The surface covered by this binder was a stretch of strands rich in charged residues, bordered by loops bearing tryptophan, leucine and proline. It belonged to a glyoxalase-like domain-containing protein from Actinomycetes, and the binder was a helical miniprotein of 94 residues. All structures and outcomes here were computed, with no measured affinities behind them.

Target sequence: MYFENVVFDATDPQTTGRAWEAELGTETLTDEEAGFETRLAVPGGPELDLCFQRVPDEPTGTPRLHLDVRDGELTALRLESADPARDLAFWEWLTGWTPVAGSEVRGLRHPSGRGPVLALVPEEQPKTDAKNPTHLDLRLESDDDAEAVASGIADRGGRELHFAWGDLPWRHFADPSGNEFCVLAARKG

Starting binder: MEEKIKRLEELIEKLEGIFENMPDFLKKNAKVFKKILKKVKNGEFSQESDGRKFEQLFKASVQFAYYERKEISEDDIKETIKIMKKMTEVLRKI

Predicted complex (target, then binder):
Amino acid sequence: MYFENVVFDATDPQTTGRAWEAELGTETLTDEEAGFETRLAVPGGPELDLCFQRVPDEPTGTPRLHLDVRDGELTALRLESADPARDLAFWEWLTGWTPVAGSEVRGLRHPSGRGPVLALVPEEQPKTDAKNPTHLDLRLESDDDAEAVASGIADRGGRELHFAWGDLPWRHFADPSGNEFCVLAARKG
Amino acid sequence: MEEKIKRLEELIEKLEGIFENMPDFLKKNAKVFKKILKKVKNGEFSQESDGRKFEQLFKASVQFAYYERKEISEDDIKETIKIMKKMTEVLRKI
Repeated sequence: MYFENVVFDATDPQTTGRAWEAELGTETLTDEEAGFETRLAVPGGPELDLCFQRVPDEPTGTPRLHLDVRDGELTALRLESADPARDLAFWEWLTGWTPVAGSEVRGLRHPSGRGPVLALVPEEQPKTDAKNPTHLDLRLESDDDAEAVASGIADRGGRELHFAWGDLPWRHFADPSGNEFCVLAARKG
Repeated sequence: MEEKIKRLEELIEKLEGIFENMPDFLKKNAKVFKKILKKVKNGEFSQESDGRKFEQLFKASVQFAYYERKEISEDDIKETIKIMKKMTEVLRKI
């Protein structure tokens, strides 16, 4: 299982996505009516996909995930948290990323030691029941056990979120602070 | 392979029937499914490219339906999800 996508709800995914692509120098993967996807490939490090999914109206939720850019590089993904120490441990287990040593910021980096820091920061306001306009996706690999992953999330203070419309090929969860994220099925198998 | 192609044709035909009364965004999605089917028929289907586009389209369709749920029949949403899930199962094995 690995961290694959940063997903944005966008009324104009092409305009927003191309702006990010120009800023970061990412490579287009998908340019369709439903959305725009562009890949950040850090040499010797992670591949992270920025995904912009078309929605009919501007999201009402307050952003809880913030992207920091310096000199055309994505340096951090700041996730708001009610308890940054607790949620660092949660996201460390979920992503397999490693704590950044000697930092005042509670952060995780890809095992390569390269790429952006996933930082857990104190929330400015408590999470509401409004959906976050930006969320993270984890991807299962062929040998991962989806039920073991779901149980592991629950054991660590997360919870599964259920839709009324039936089962999807992917599953929705909340982290211990209520931030929504998805776990996607393996691409093949 | 011929069996998978026939299955995808049946599923796309069902989706087109449902999508006739949906917002233009969802109708345009049916055209993308036909493009993917053509790639499967020509032996050009790629999980990394075409499988990715289908998954992105499925996720975006569910998200769009969530925001427009008052304007779309709930039964149509459920049937769409059911059909696209079956398409996912077929495509993942190619």

The binder's third helix supplied most of the interface, flanked by helix 2 at the target's Glu33 and helix 4 at its Trp165. Each variant was made by replacing binder residues in the best design so far, and was then compared with that design.

Replacing Arg92 with Val, in helix 4, left predicted affinity about the same. The arginine had hydrogen-bonded to the backbone of the target's Ala186, whereas valine only grazed its Lys188. That bond appeared dispensable, but the replacement was not kept.

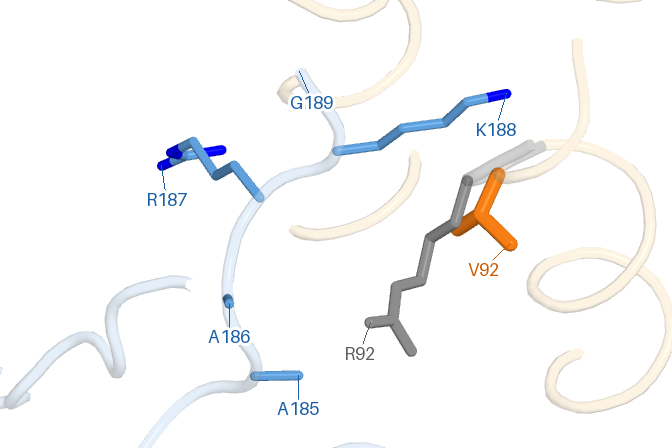
Arg92 to Val beside the target's Ala186 and Lys188, with the old side chain gray, the new one orange and target residues blue. Dashes in these pictures mark polar contacts in a single prediction; the discussion ignores those that don't recur across predictions.

Ala60 to Asp with Tyr67 to Phe, both in helix 3, made a poorer predicted binder. Phenylalanine still rested on the target's Val55 and Pro56 but lacked the hydroxyl that had bonded to Asp9. The new aspartate, like alanine, lay against the target's Ala34. Either the missing bond or a charge at a nonpolar contact could have been responsible, and both replacements were dropped.

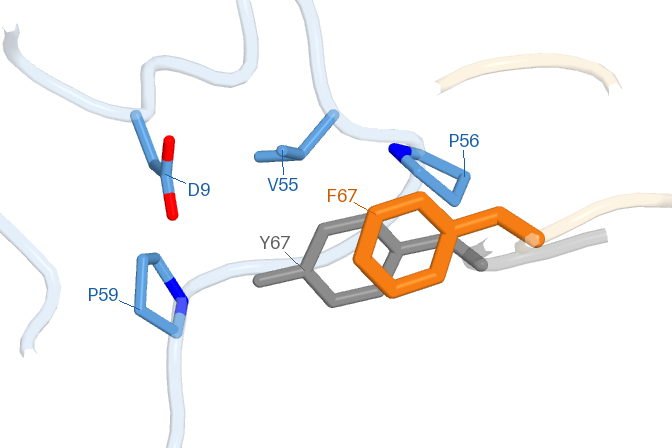
Tyr67 to Phe, with the target's Asp9, Val55 and Pro56.

Asn21 to Thr with Arg69 to Gln was about level with the starting design by the score. Position 21, in helix 1, had no lasting target contact in either form. In helix 3, glutamine leaned on the target's Trp165 as arginine had, suggesting that this contact needed no positive charge.

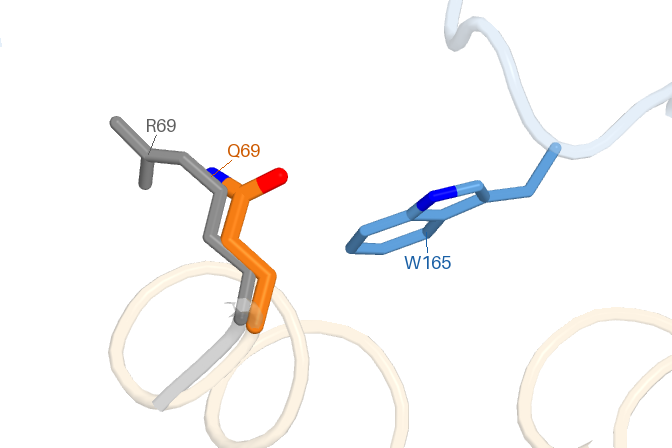
Arg69 to Gln beside the target's Trp165.

Glu68 to Asp with Ile94 to Asn was predicted to leave the complex about as stable. The shorter acid in helix 3 stayed on the target's Pro56 and no longer approached the like charge of Asp57, while the binder's last residue lost a faint contact with the target's Lys188. Any relief of repulsion brought no net benefit.

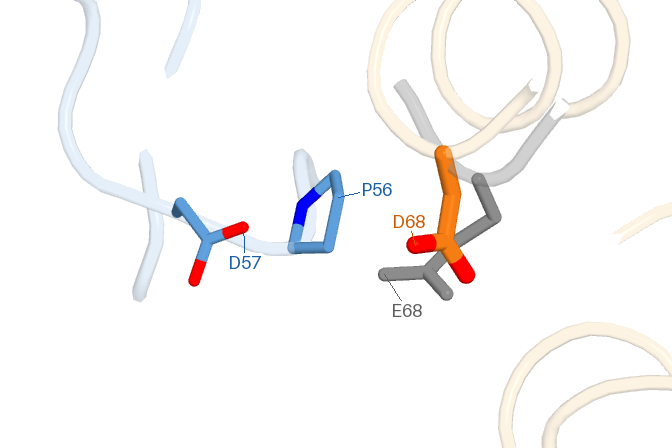
Glu68 to Asp near the target's Pro56 and Asp57.

With Lys28 to Arg, in helix 2, the modelled interface neither improved nor deteriorated. Both positive side chains lay against the target's Glu33 and formed a salt bridge with it, so they seemed interchangeable.

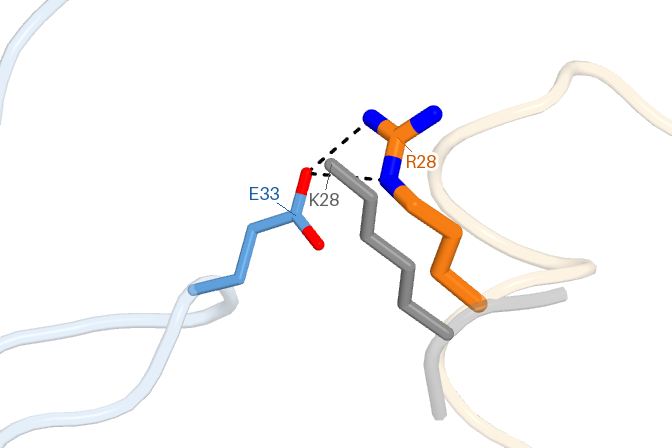
Lys28 to Arg beside the target's Glu33.

Glu55 to Trp with Leu57 to Ile, both in helix 3, gave a comparable predicted binder. Salt bridges to the target's Arg139 and Arg187 gave way to tryptophan packing against its Pro169, Trp170 and Ala185, and isoleucine settled more firmly on its Ala34. Nonpolar contact may have compensated for the lost charge pairs.

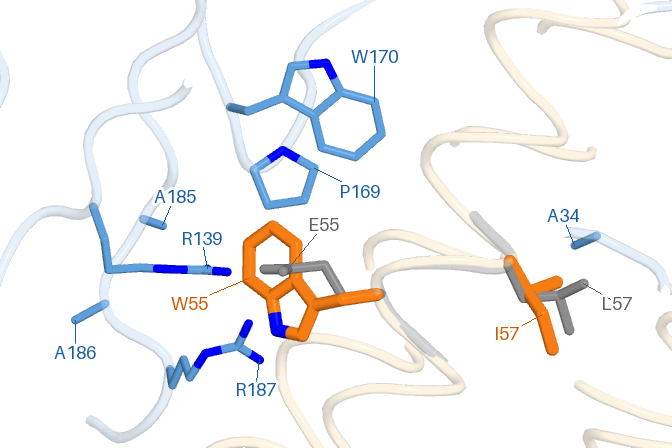
Glu55 to Trp and Leu57 to Ile, with the target's Ala34, Arg139, Pro169, Trp170 and Arg187.

Asn29 to Glu with Phe64 to Met made little difference to predicted affinity. Position 29, in helix 2, only brushed the target's Ala34 either way. In helix 3, methionine spread across the target's Arg54, Val55 and Pro56, where phenylalanine had met Pro56, so another large hydrophobic residue apparently served as well. The starting design remained the best so far.

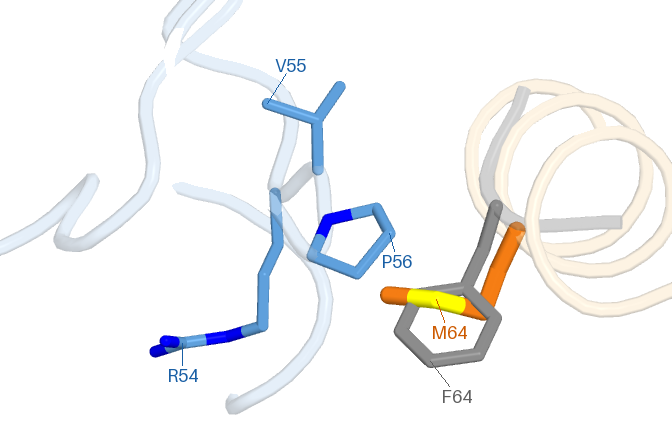
Phe64 to Met alongside the target's Arg54, Val55 and Pro56.

Lys59 to Met with Arg92 to Tyr was predicted to stabilize the complex, and both were carried forward. In helix 3, methionine gave up lysine's salt bridge to the target's Asp137, kept its contact with Trp170 and added Leu184, neighbors suited to a nonpolar chain. Tyrosine lay against the target's Lys188, with a backbone hydrogen bond there replacing the bond to Ala186. This variant alone could not apportion the credit.

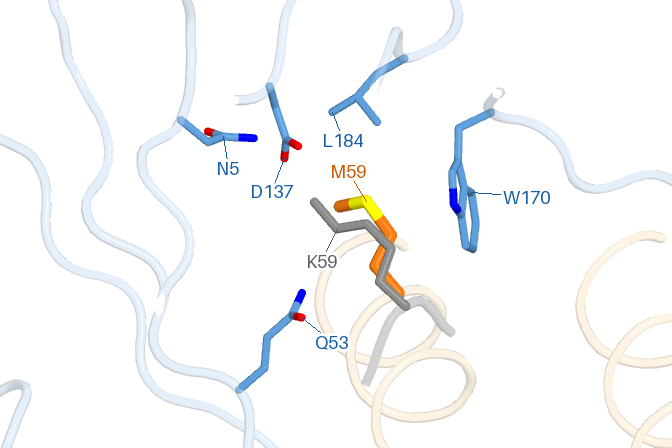
Lys59 to Met among the target's Asp137, Trp170 and Leu184.

With Tyr66 to Val, in helix 3, the modelled interface deteriorated. The tyrosine had reached the target's Lys131, Phe163 and Trp165, but valine retained only Trp165. A short, branched side chain probably could not cover this partly aromatic patch, and tyrosine stayed.

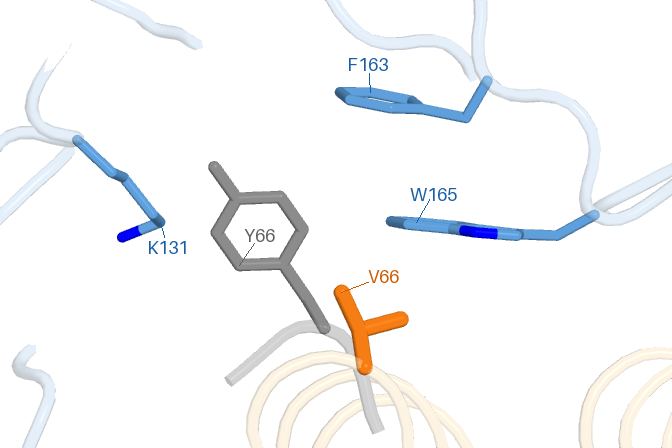
Tyr66 to Val, with the target's Lys131, Phe163 and Trp165.

Gln63 to Asn, also in helix 3, was superior by the score and became part of the best design so far. Glutamine had hydrogen-bonded to the target's Asp9 and rested against Gln53. Asparagine preserved both contacts and added hydrogen bonds to the target's Gln53 and Lys131. Shortening the chain by one carbon seemingly placed the same amide group better among its polar partners.

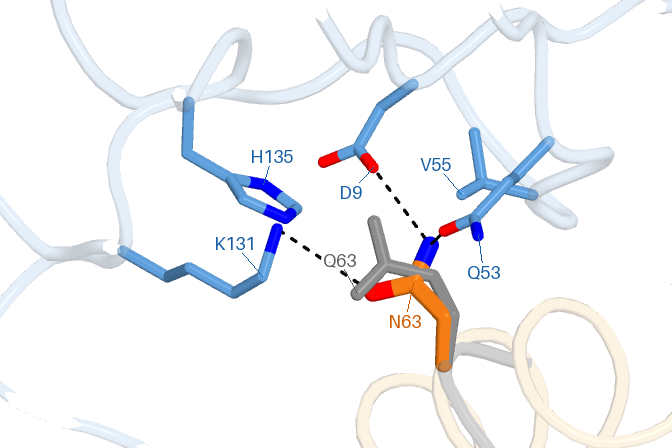
Gln63 to Asn among the target's Asp9, Gln53 and Lys131.

After Phe25 to Val and Gln56 to Arg, predicted affinity was higher, and both were kept. Valine, in helix 2, maintained the contacts with the target's Glu33, Ala34 and Arg54. In helix 3, where glutamine had only skimmed the surface, arginine formed salt bridges with the target's Glu37 and Asp137, lay against Cys51 and hydrogen-bonded to Gln53, which the binder's Asn63 released. Pairing with those acids was a plausible source of the gain, although neither replacement was tested alone.

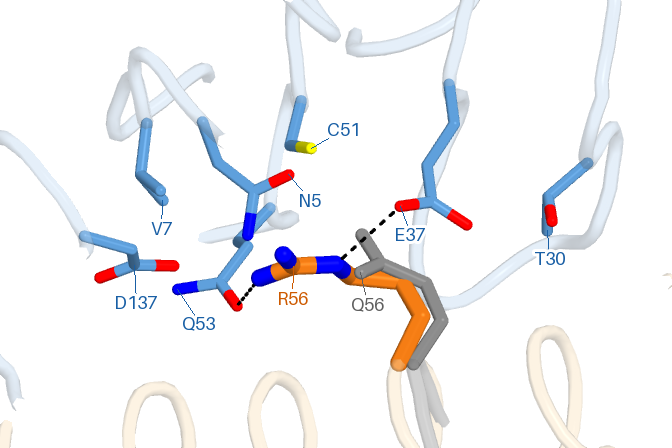
Gln56 to Arg, with the target's Glu37, Cys51, Gln53 and Asp137.

Tyr92 to Arg, which restored the starting residue, gave a roughly equal predicted binder. Packing against the target's Lys188 gave way to glancing contacts with its Pro169, Ala185 and Ala186. Tyrosine stayed, but the tie suggested that the binder's Met59 had supplied most of their earlier joint gain.

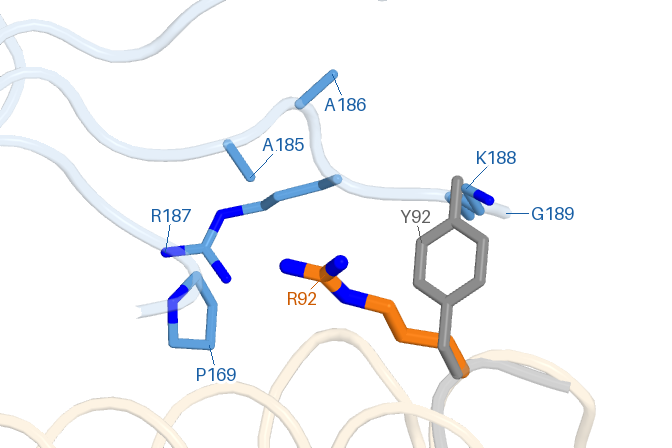
Tyr92 to Arg near the target's Pro169, Ala185, Ala186 and Lys188.

Glu68 to Tyr was neither superior nor inferior by the score and was not adopted. Tyrosine kept the contact with the target's Pro56 and removed the negative charge near its Asp57. As with aspartate at this position, easing that repulsion appeared to matter little.

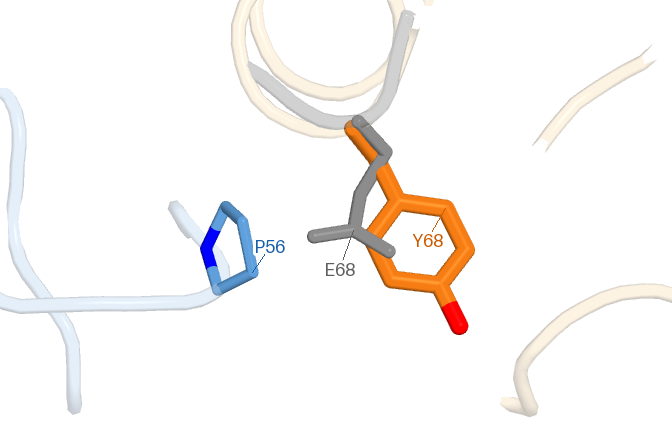
Glu68 to Tyr beside the target's Pro56.

Phe64 to Gly with Tyr67 to Ile was predicted to destabilize the complex greatly. Glycine, having no side chain, lost the packing across the target's Arg54, Val55 and Pro56. Isoleucine held on to the target's Val55 but lost Pro56 and the hydrogen bond to Asp9. Uncovering this patch probably explained the drop, and glycine may also have loosened the helix, but the two effects could not be separated. Both aromatic residues stayed.

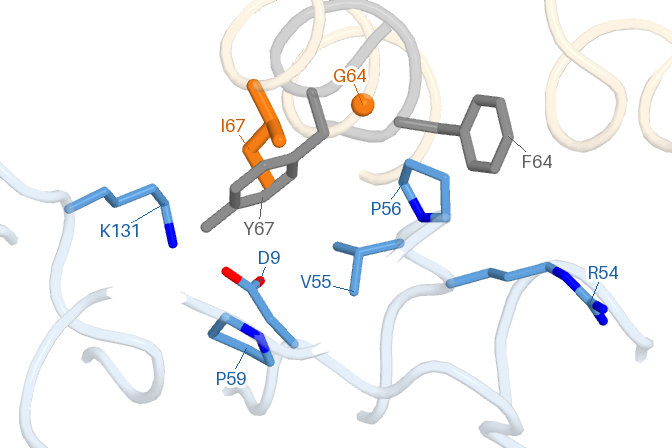
Phe64 to Gly and Tyr67 to Ile, with the target's Asp9, Arg54, Val55 and Pro56.

Arg56 to Lys with Val62 to Ile left predicted affinity essentially unchanged, and neither was kept. Lysine still paired with the target's Glu37, exchanged Asp137 for Glu4 and hydrogen-bonded to Asn5, though it approached the like charges of Arg139 and Arg187. Isoleucine, in helix 3, added the target's Phe163 to valine's contacts with Leu168 and Trp170. The acidic strands seemed to accept either long, positive side chain.

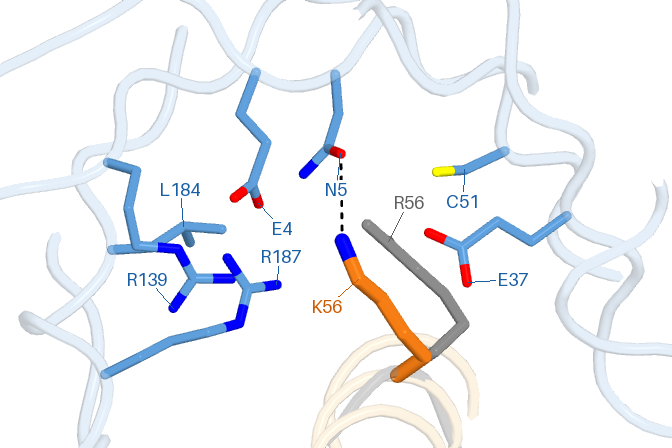
Arg56 to Lys among the target's Glu4, Asn5, Glu37, Arg139 and Arg187.

With Val62 to Leu and Ile81 to Met, the modelled interface fared about the same, and the best design so far stood. Leucine gained the target's Trp165 while keeping Leu168 and Trp170, whereas methionine, in helix 4, lost Trp165 and kept Leu168. The hydrophobic packing appeared merely to have been redistributed.

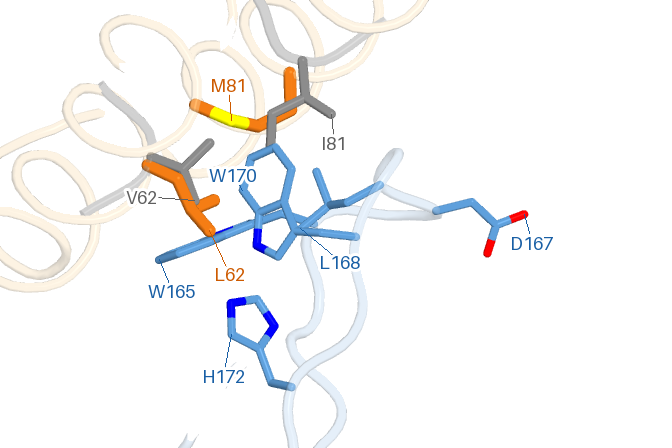
Val62 to Leu and Ile81 to Met beside the target's Trp165, Leu168 and Trp170.

The best design overall carried Phe25 to Val, Gln56 to Arg, Lys59 to Met, Gln63 to Asn and Arg92 to Tyr. It was a far better predicted binder than the start, and its interface was modelled with confidence.

Final binder: MEEKIKRLEELIEKLEGIFENMPDVLKKNAKVFKKILKKVKNGEFSQESDGRKFERLFMASVNFAYYERKEISEDDIKETIKIMKKMTEVLYKI

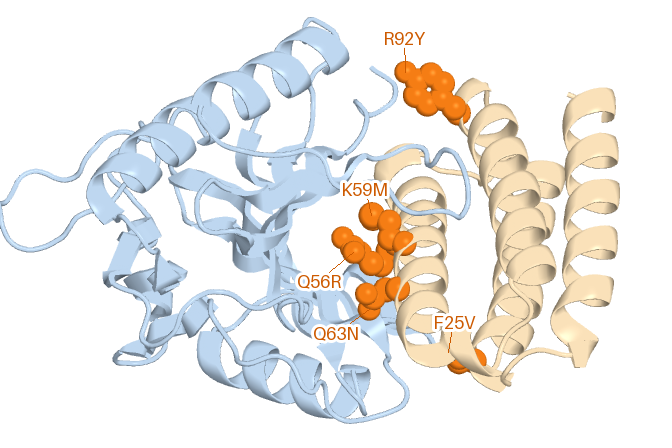
The whole final complex, with the target pale blue, the binder pale orange and side chains that differ from the start as orange spheres.

Against this target, the predictions favored a third helix that matched each patch in turn. Binder position 56 suited a long, positive side chain reaching the target's Glu37 and nearby acids, and position 63 suited a short amide bonding to its Asp9 and Lys131. The binder's Phe58, Met59 and an aliphatic residue at 62 covered the nonpolar surface around the target's Leu168, Trp170 and Leu184. Farther along, the models favored a large hydrophobic residue at 64 over the target's Pro56, tyrosine at 66 against its Trp165, and tyrosine at 67 bonding to its Asp9.

Binder positions 28, 68, 69 and 92 tolerated the alternatives tried. The changes to avoid, by these predictions, were shrinking the aromatic side chains at 66 or at 64 and 67 together, and combining an acid at 60 with loss of the hydroxyl at 67.